Student: Which surface of the target does this nanobody cover?

Tutor: It covers a sheet face and a neighboring loop of small ribosomal subunit protein bS6 from Eubacteriales, where hydrophobic side chains lie among charged ones. All structures and binding effects here come from computation, and none has been measured.

Student: The target sequence is: MANQYQLITVLNPANGEEAVNSLIESIKSKIESGATIDALDNLGTKHLAYEINDQREGLYLKVVYTADSEFPKEIERVLNITDGVLRYLTVRVSE

The starting binder is: QVQLQESGGGSVQAGGSLRLSCVASGSSDIVLEEDWYRQAPGKQRELVAGIHFNGDKKYGDFVKGRFTISRDNAKNTVYLQMDSLKPEDTAVYYCAAEYLTYSNSFENYWGHGTQVTVSS

The predicted pose of the binder on its target:
Amino acid sequence: MANQYQLITVLNPANGEEAVNSLIESIKSKIESGATIDALDNLGTKHLAYEINDQREGLYLKVVYTADSEFPKEIERVLNITDGVLRYLTVRVSE
Amino acid sequence: QVQLQESGGGSVQAGGSLRLSCVASGSSDIVLEEDWYRQAPGKQRELVAGIHFNGDKKYGDFVKGRFTISRDNAKNTVYLQMDSLKPEDTAVYYCAAEYLTYSNSFENYWGHGTQVTVSS
């Protein structure tokens, strides 16, 4: 039925704190449209080992959510077209 | 507790090839990045290649297309294919990885290294 997932996103901090916070809220709202958020953690800006889209820094956001098995693919599709999202990874929490 | 184990090192003549493997075990934490570094005697450790969790790759400038990093998620193994080896590639090669733990800590782990020796 429903499963728990960990979503890690790397967000572009270059447009400033206010812009990245707005992006975080947008991502939160998109996830809440089809899932229950169990935890949302802003893990802070980290120096990247190599550039992603000419950026050497990324803000790591971790969202733990519960959803039907189809939802992770839908949210990843949305993230692919969301400005400011550099990378993402979804991992199902094992039973 | 993550454990990284390198293998595939050895001696080869210039122009030859080796494939290094790095097997990860011991944790279900999220892998953020996996890298190969090398260190020759009297030199600082330098990045050879890296692979980010989404598959993006990077190489040190000295690689010049001779090495290829890859990952087999089913085996929790990262490979470094080294072709057209030169004596200056002689070094200890280290696997390194960054993990995000369940408790939201960023943790770095290193293997013990494997010797690569390239003779002329």

Numbering runs sequentially along each chain, without an antibody scheme. What does F106Q do in the binder's CDR3?

Tutor: It is computed to be unfavorable. Phe106 rests against the target's Leu43, Lys46 and Tyr60, whereas the glutamine mutant has no reliable pose. A polar amide probably covers this largely nonpolar patch poorly.

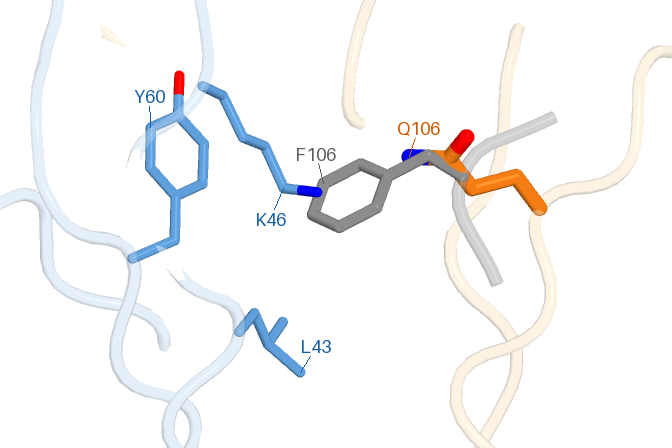
F106Q beside Leu43, Lys46 and Tyr60, with the old side chain gray, the new one orange and target residues blue. Each close-up shows one of several predicted models, with close polar atoms joined by dashes; the discussion ignores those that don't recur across predictions.

Student: What about F53D in CDR2?

Tutor: The modelled interface deteriorates. Phe53 lies against the target's Val10, Arg87, Tyr88 and Leu89, and with aspartate the binder cannot be placed confidently. Burying a charge among hydrophobic groups is probably costly, even with an arginine nearby.

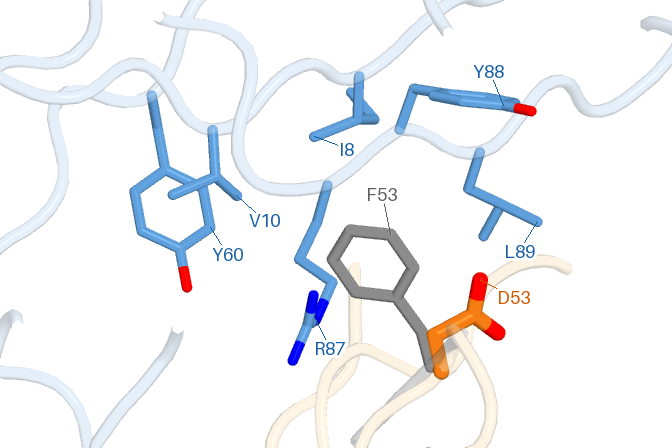
F53D laid onto the earlier design's pose, near target Val10, Arg87, Tyr88 and Leu89.

Student: And I30G in CDR1?

Tutor: This change is predicted to be harmful. Ile30 fits against the target's Gln6, Ile8 and Val91, and the mutant's placement is uncertain. Glycine offers no side chain for those contacts and may also loosen the loop.

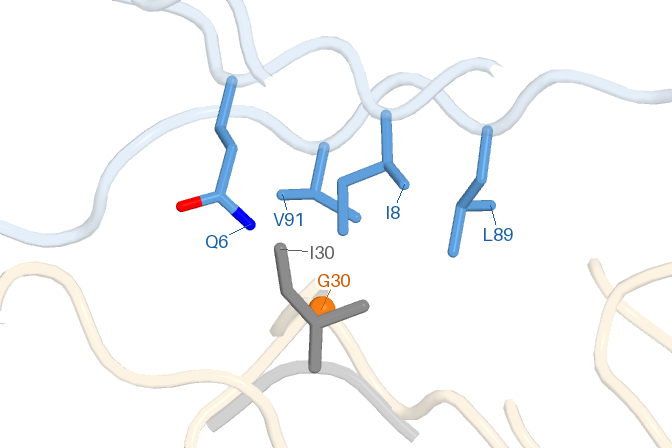
I30G with target Gln6, Ile8, Leu89 and Val91.

Student: How does H52F+K58G fare in CDR2?

Tutor: The modelled interface improves, making this the best design so far. His52 and Lys58 both lean on the target's Tyr50, and His52 also meets its Arg87. Afterward, Phe52 keeps the arginine contact and Gly58 only grazes Tyr50. A more hydrophobic ring or less crowding could help, but the pair doesn't separate these explanations.

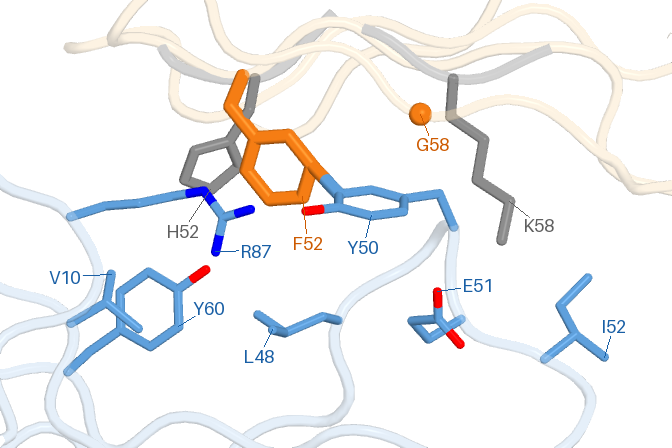
H52F+K58G near target Val10, Tyr50, Tyr60 and Arg87.

Student: What happens with V31L in CDR1?

Tutor: It is computed to be favorable and is carried forward. Valine and leucine both just brush the target's Leu89, so the contacts don't explain the gain.

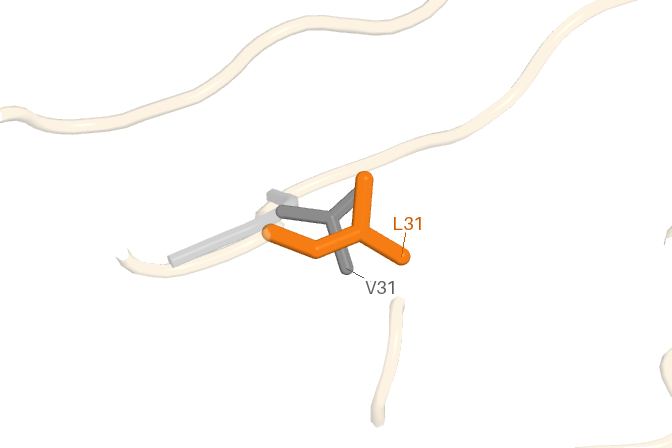
V31L, with no target residue close enough to be drawn.

Student: And F106M?

Tutor: Against the best design so far, it is predicted to be harmful. Methionine reaches the same target residues as phenylalanine: Leu43, Lys46 and Tyr60. Taken with the glutamine result, this suggests that a broad, rigid ring covers them better than a flexible chain.

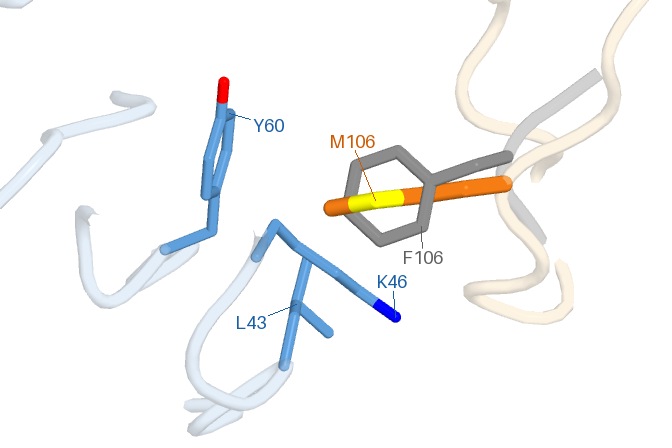
F106M against target Leu43, Lys46 and Tyr60.

Student: What does E33D+G50A do across CDR1 and CDR2?

Tutor: The pair is predicted to be harmless, but offers no gain and is not kept. Asp33 loses glutamate's faint contact with the target's Ala49 and Tyr50, while the binder's Ala50 and Phe52 settle against that tyrosine. Backbone hydrogen bonding to it shifts from the binder's Phe52 and Asp56 to Lys57, so gains and losses may cancel.

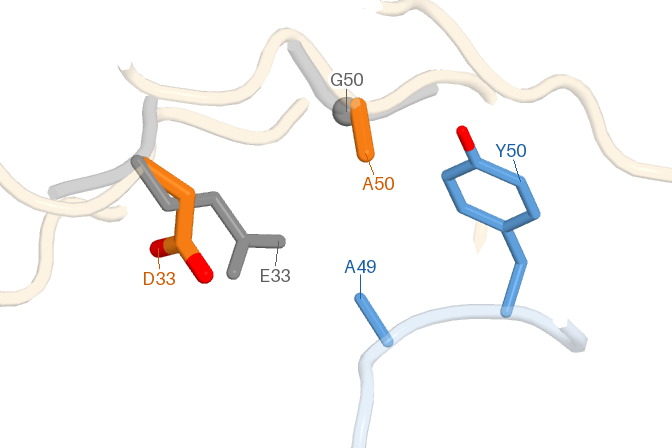
E33D+G50A beside target Ala49 and Tyr50.

Student: What about E33I?

Tutor: The modelled interface is about as good as before, so Glu33 stays. Isoleucine skims the target's Tyr50 and Tyr60 instead of Ala49 and Tyr50. The binder's Asp35 gains a hydrogen bond to Tyr50, and Phe52 reaches the target's Leu48 and Ile52, but Phe52 and Asp56 lose their backbone bonds to Tyr50. The charge at position 33 seems dispensable in this design.

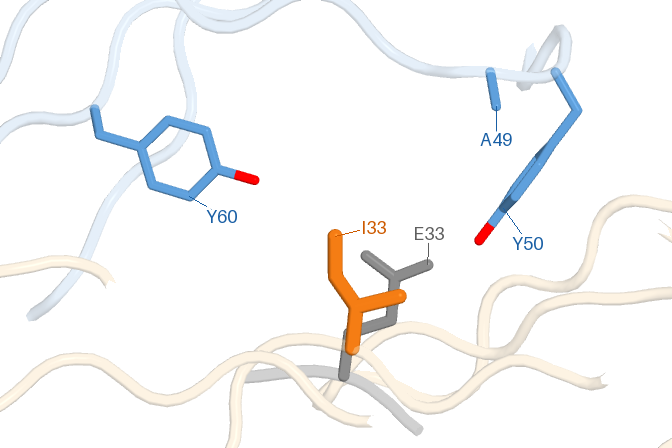
E33I near target Ala49, Tyr50 and Tyr60.

Student: And L32I+Y102R, in CDR1 and CDR3?

Tutor: This mutant is computed to be neutral and is set aside. Leu32 lightly touches the target's Ile8 and Tyr60, and isoleucine retains only the latter. Arg102 gives up tyrosine's contact with the target's Gln6, while the binder's Asp56 moves against Arg87. The lost contacts appear to be minor or compensated.

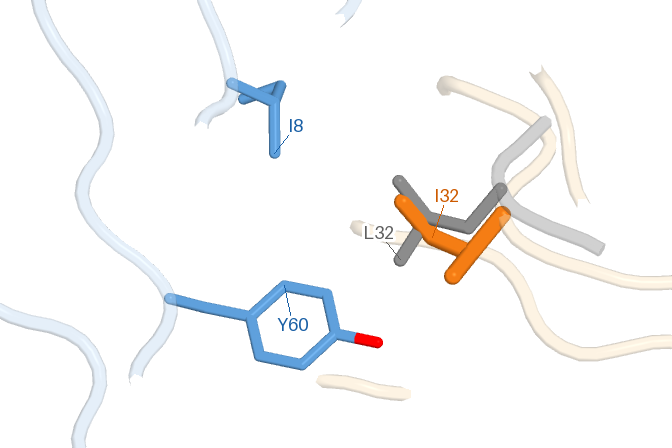
The L32I change beside target Ile8 and Tyr60.

Student: What comes of D35S in CDR1?

Tutor: It is predicted to be harmless, with no advantage to carry forward. Aspartate only grazes the target's Ala49 and Tyr50, and serine makes no lasting contact, though the binder's Phe52 now meets Tyr50. Position 35 looks peripheral.

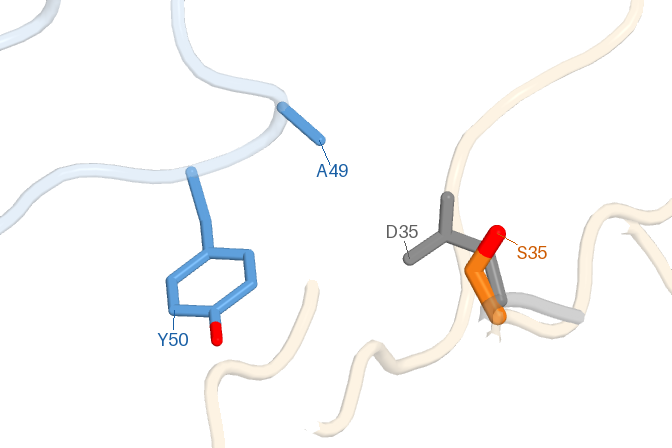
D35S near target Ala49 and Tyr50.

Student: How about G58L?

Tutor: The modelled interface deteriorates. Leucine presses on the target's Tyr50, which glycine hardly reaches. Meanwhile the binder's Phe52 and Asp56 lose their backbone hydrogen bonds to that tyrosine, and Ile30 leaves the target's Ile8. Added bulk may nudge the binder out of position, so a new contact need not be a gain.

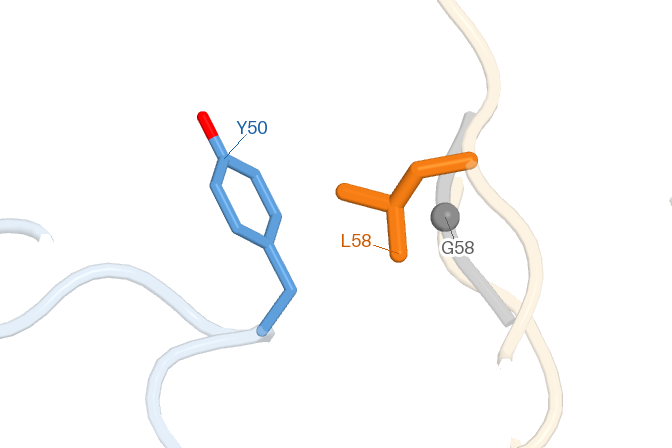
G58L beside target Tyr50.

Student: What does F53M do?

Tutor: It is computed to be strongly favorable and joins the best design so far. By this stage Phe53 rests only on the target's Leu89, as does methionine. Its neighbors change more: Phe52 gains Leu89, and Asn54 hydrogen-bonds to the backbone of the target's Tyr88. This comes despite losing the backbone bonds from Phe52 and Asp56 to Tyr50, and the binder's Leu100 contact with Ile8. Methionine, flexible yet hydrophobic unlike aspartate, may let CDR2 seat better.

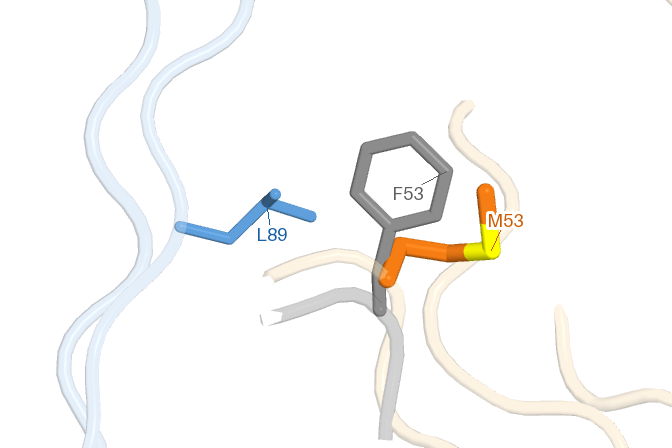
F53M against target Leu89.

Student: And L31V+F52H, which restores the starting residues there?

Tutor: The modelled interface deteriorates sharply. Val31 loses leucine's faint touch on the target's Leu89. His52 keeps Arg87 but trades Leu89 for packing and a backbone hydrogen bond with the target's Tyr50. The binder's Leu32 and Met53 gain contacts, yet Asn54 loses its bond to Tyr88 and framework Leu47 leaves the target's Ala49. CDR2 seems to shift, though either change could be responsible.

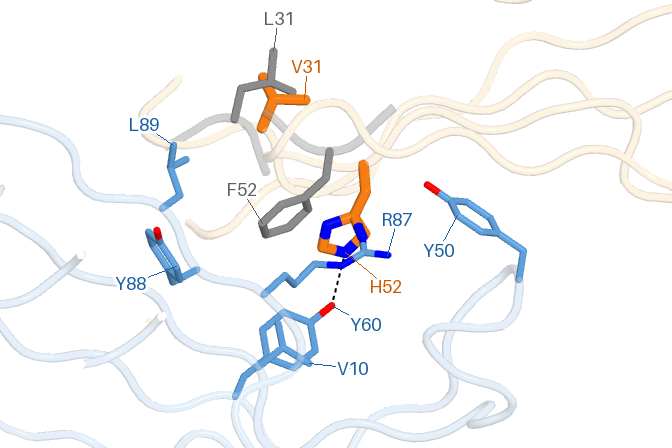
L31V+F52H near target Tyr50, Arg87, Tyr88 and Leu89.

Student: What about G58R?

Tutor: It is predicted to be very harmful. Unlike glycine, arginine lies firmly against the target's Tyr50, and it brings positive charge near the target's Arg87. The binder's Asp56 gains a salt bridge to Arg87 and Leu100 regains Ile8, but Phe52 loses Leu89 and Leu47 loses Ala49. Repulsion probably adds to the crowding suggested by leucine.

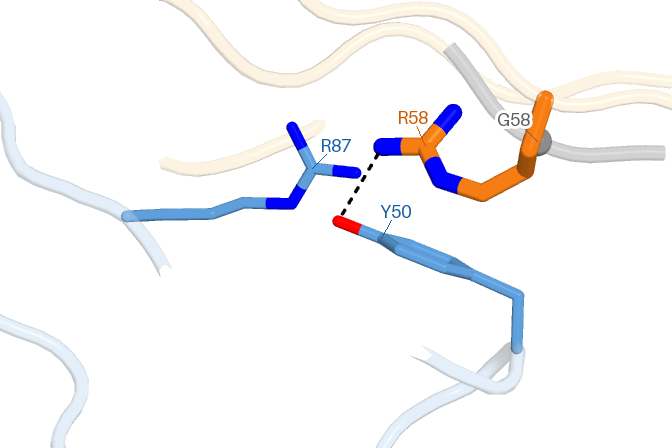
G58R with target Tyr50 and Arg87.

Student: And I30L?

Tutor: This change is computed to be neutral, so Ile30 remains. Leucine keeps the target's Ile8 and exchanges Gln6 for Val91. Given the glycine result, hydrophobic bulk seems to matter more here than exact branching.

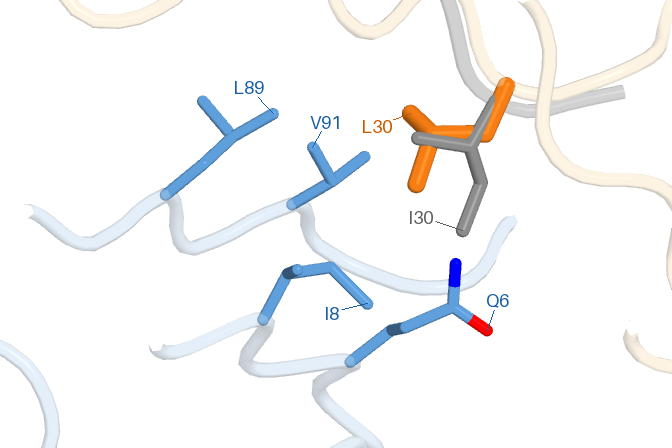
I30L among target Gln6, Ile8, Leu89 and Val91.

Student: How does F52L fare?

Tutor: The modelled interface deteriorates greatly. Leucine keeps the target's Arg87 but contacts Tyr50 in place of Leu89. The binder's Asn54 again loses its bond to Tyr88, though Leu100 regains Ile8. This single change suggests that hydrophobicity alone is insufficient: phenylalanine's large, flat ring may be needed to span Arg87 and Leu89.

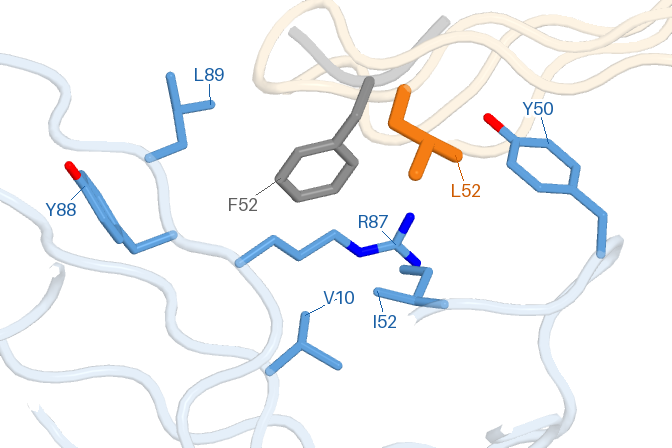
F52L near target Tyr50, Arg87, Tyr88 and Leu89.

Student: What happens with G50R+D56N in CDR2?

Tutor: The pair is computed to be highly unfavorable. Beforehand, the binder's Gly50 and Asp56 just brush the target's Tyr50, with Asp56 also near Arg87. The mutant yields no trustworthy pose. Arginine may crowd the site, and both changes make the binder more positive near the target's arginine, but their effects cannot be separated.

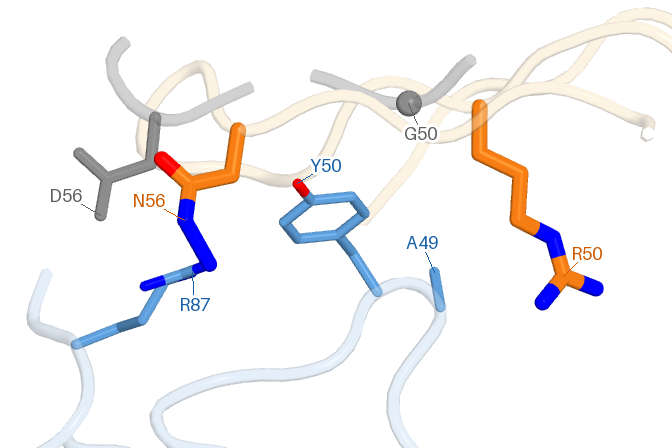
G50R+D56N near target Ala49, Tyr50 and Arg87.

Student: And I30T+F52G?

Tutor: This mutant is predicted to be harmful. Thr30 keeps the target's Ile8 and hydrogen-bonds to Gln6, where isoleucine simply packs. Gly52 gives up Arg87 and Leu89 for a backbone hydrogen bond to the target's Tyr50. The binder's Asp56 also bonds to Tyr50 and forms a salt bridge with Arg87. These polar gains may not repay the missing ring, although Thr30 could contribute to the loss.

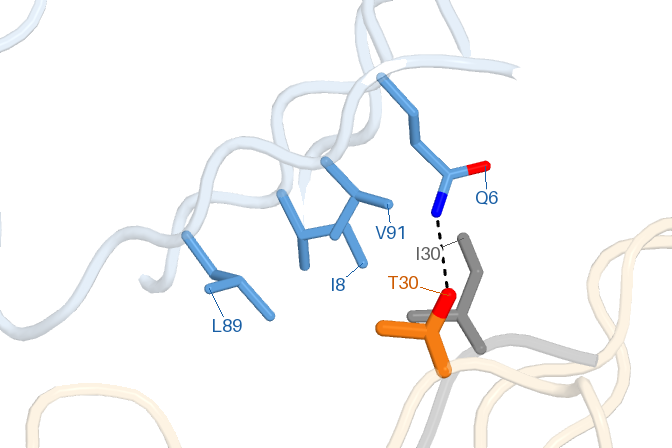
The I30T change among target Gln6, Ile8, Leu89 and Val91.

Student: Which design comes out best overall?

Tutor: The one carrying V31L+H52F+F53M+K58G. Its modelled interface is confident and greatly improved over the start. Its sequence is: QVQLQESGGGSVQAGGSLRLSCVASGSSDILLEEDWYRQAPGKQRELVAGIFMNGDKGYGDFVKGRFTISRDNAKNTVYLQMDSLKPEDTAVYYCAAEYLTYSNSFENYWGHGTQVTVSS

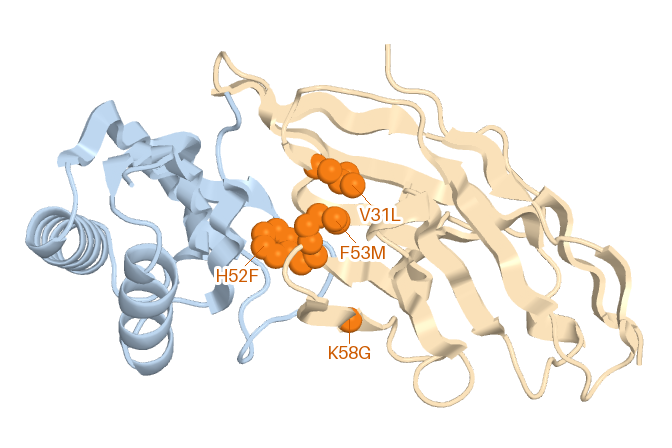
The final complex, with the target pale blue, the binder pale orange and side chains that differ from the start as orange spheres.

Student: So what does this target want from a binder?

Tutor: The predictions favor hydrophobic coverage of its sheet. That means an aromatic ring at binder position 106 over Leu43, Lys46 and Tyr60, and isoleucine or leucine at 30 against Ile8. In CDR2, they favor phenylalanine at 52 across Arg87 and Leu89, flexible methionine at 53 on Leu89, and glycine at 58 beside Tyr50. Leucine is preferred at 31, for unclear reasons.

Polar contacts surround these in the final model. The binder's Asn54 bonds to the Tyr88 backbone, Glu98 pairs with Lys46, and Asn104 bonds to Asp41 and Lys62, though none of these binder residues is varied. Its Glu33 pairs with Arg87, but is replaceable in an earlier design, as is Asp35.

The predictions argue against stripping the side chain from 30, burying an acid at 53, giving up the phenylalanine at 52 or 106, and adding bulk at 58, especially with a positive charge near the target's Arg87.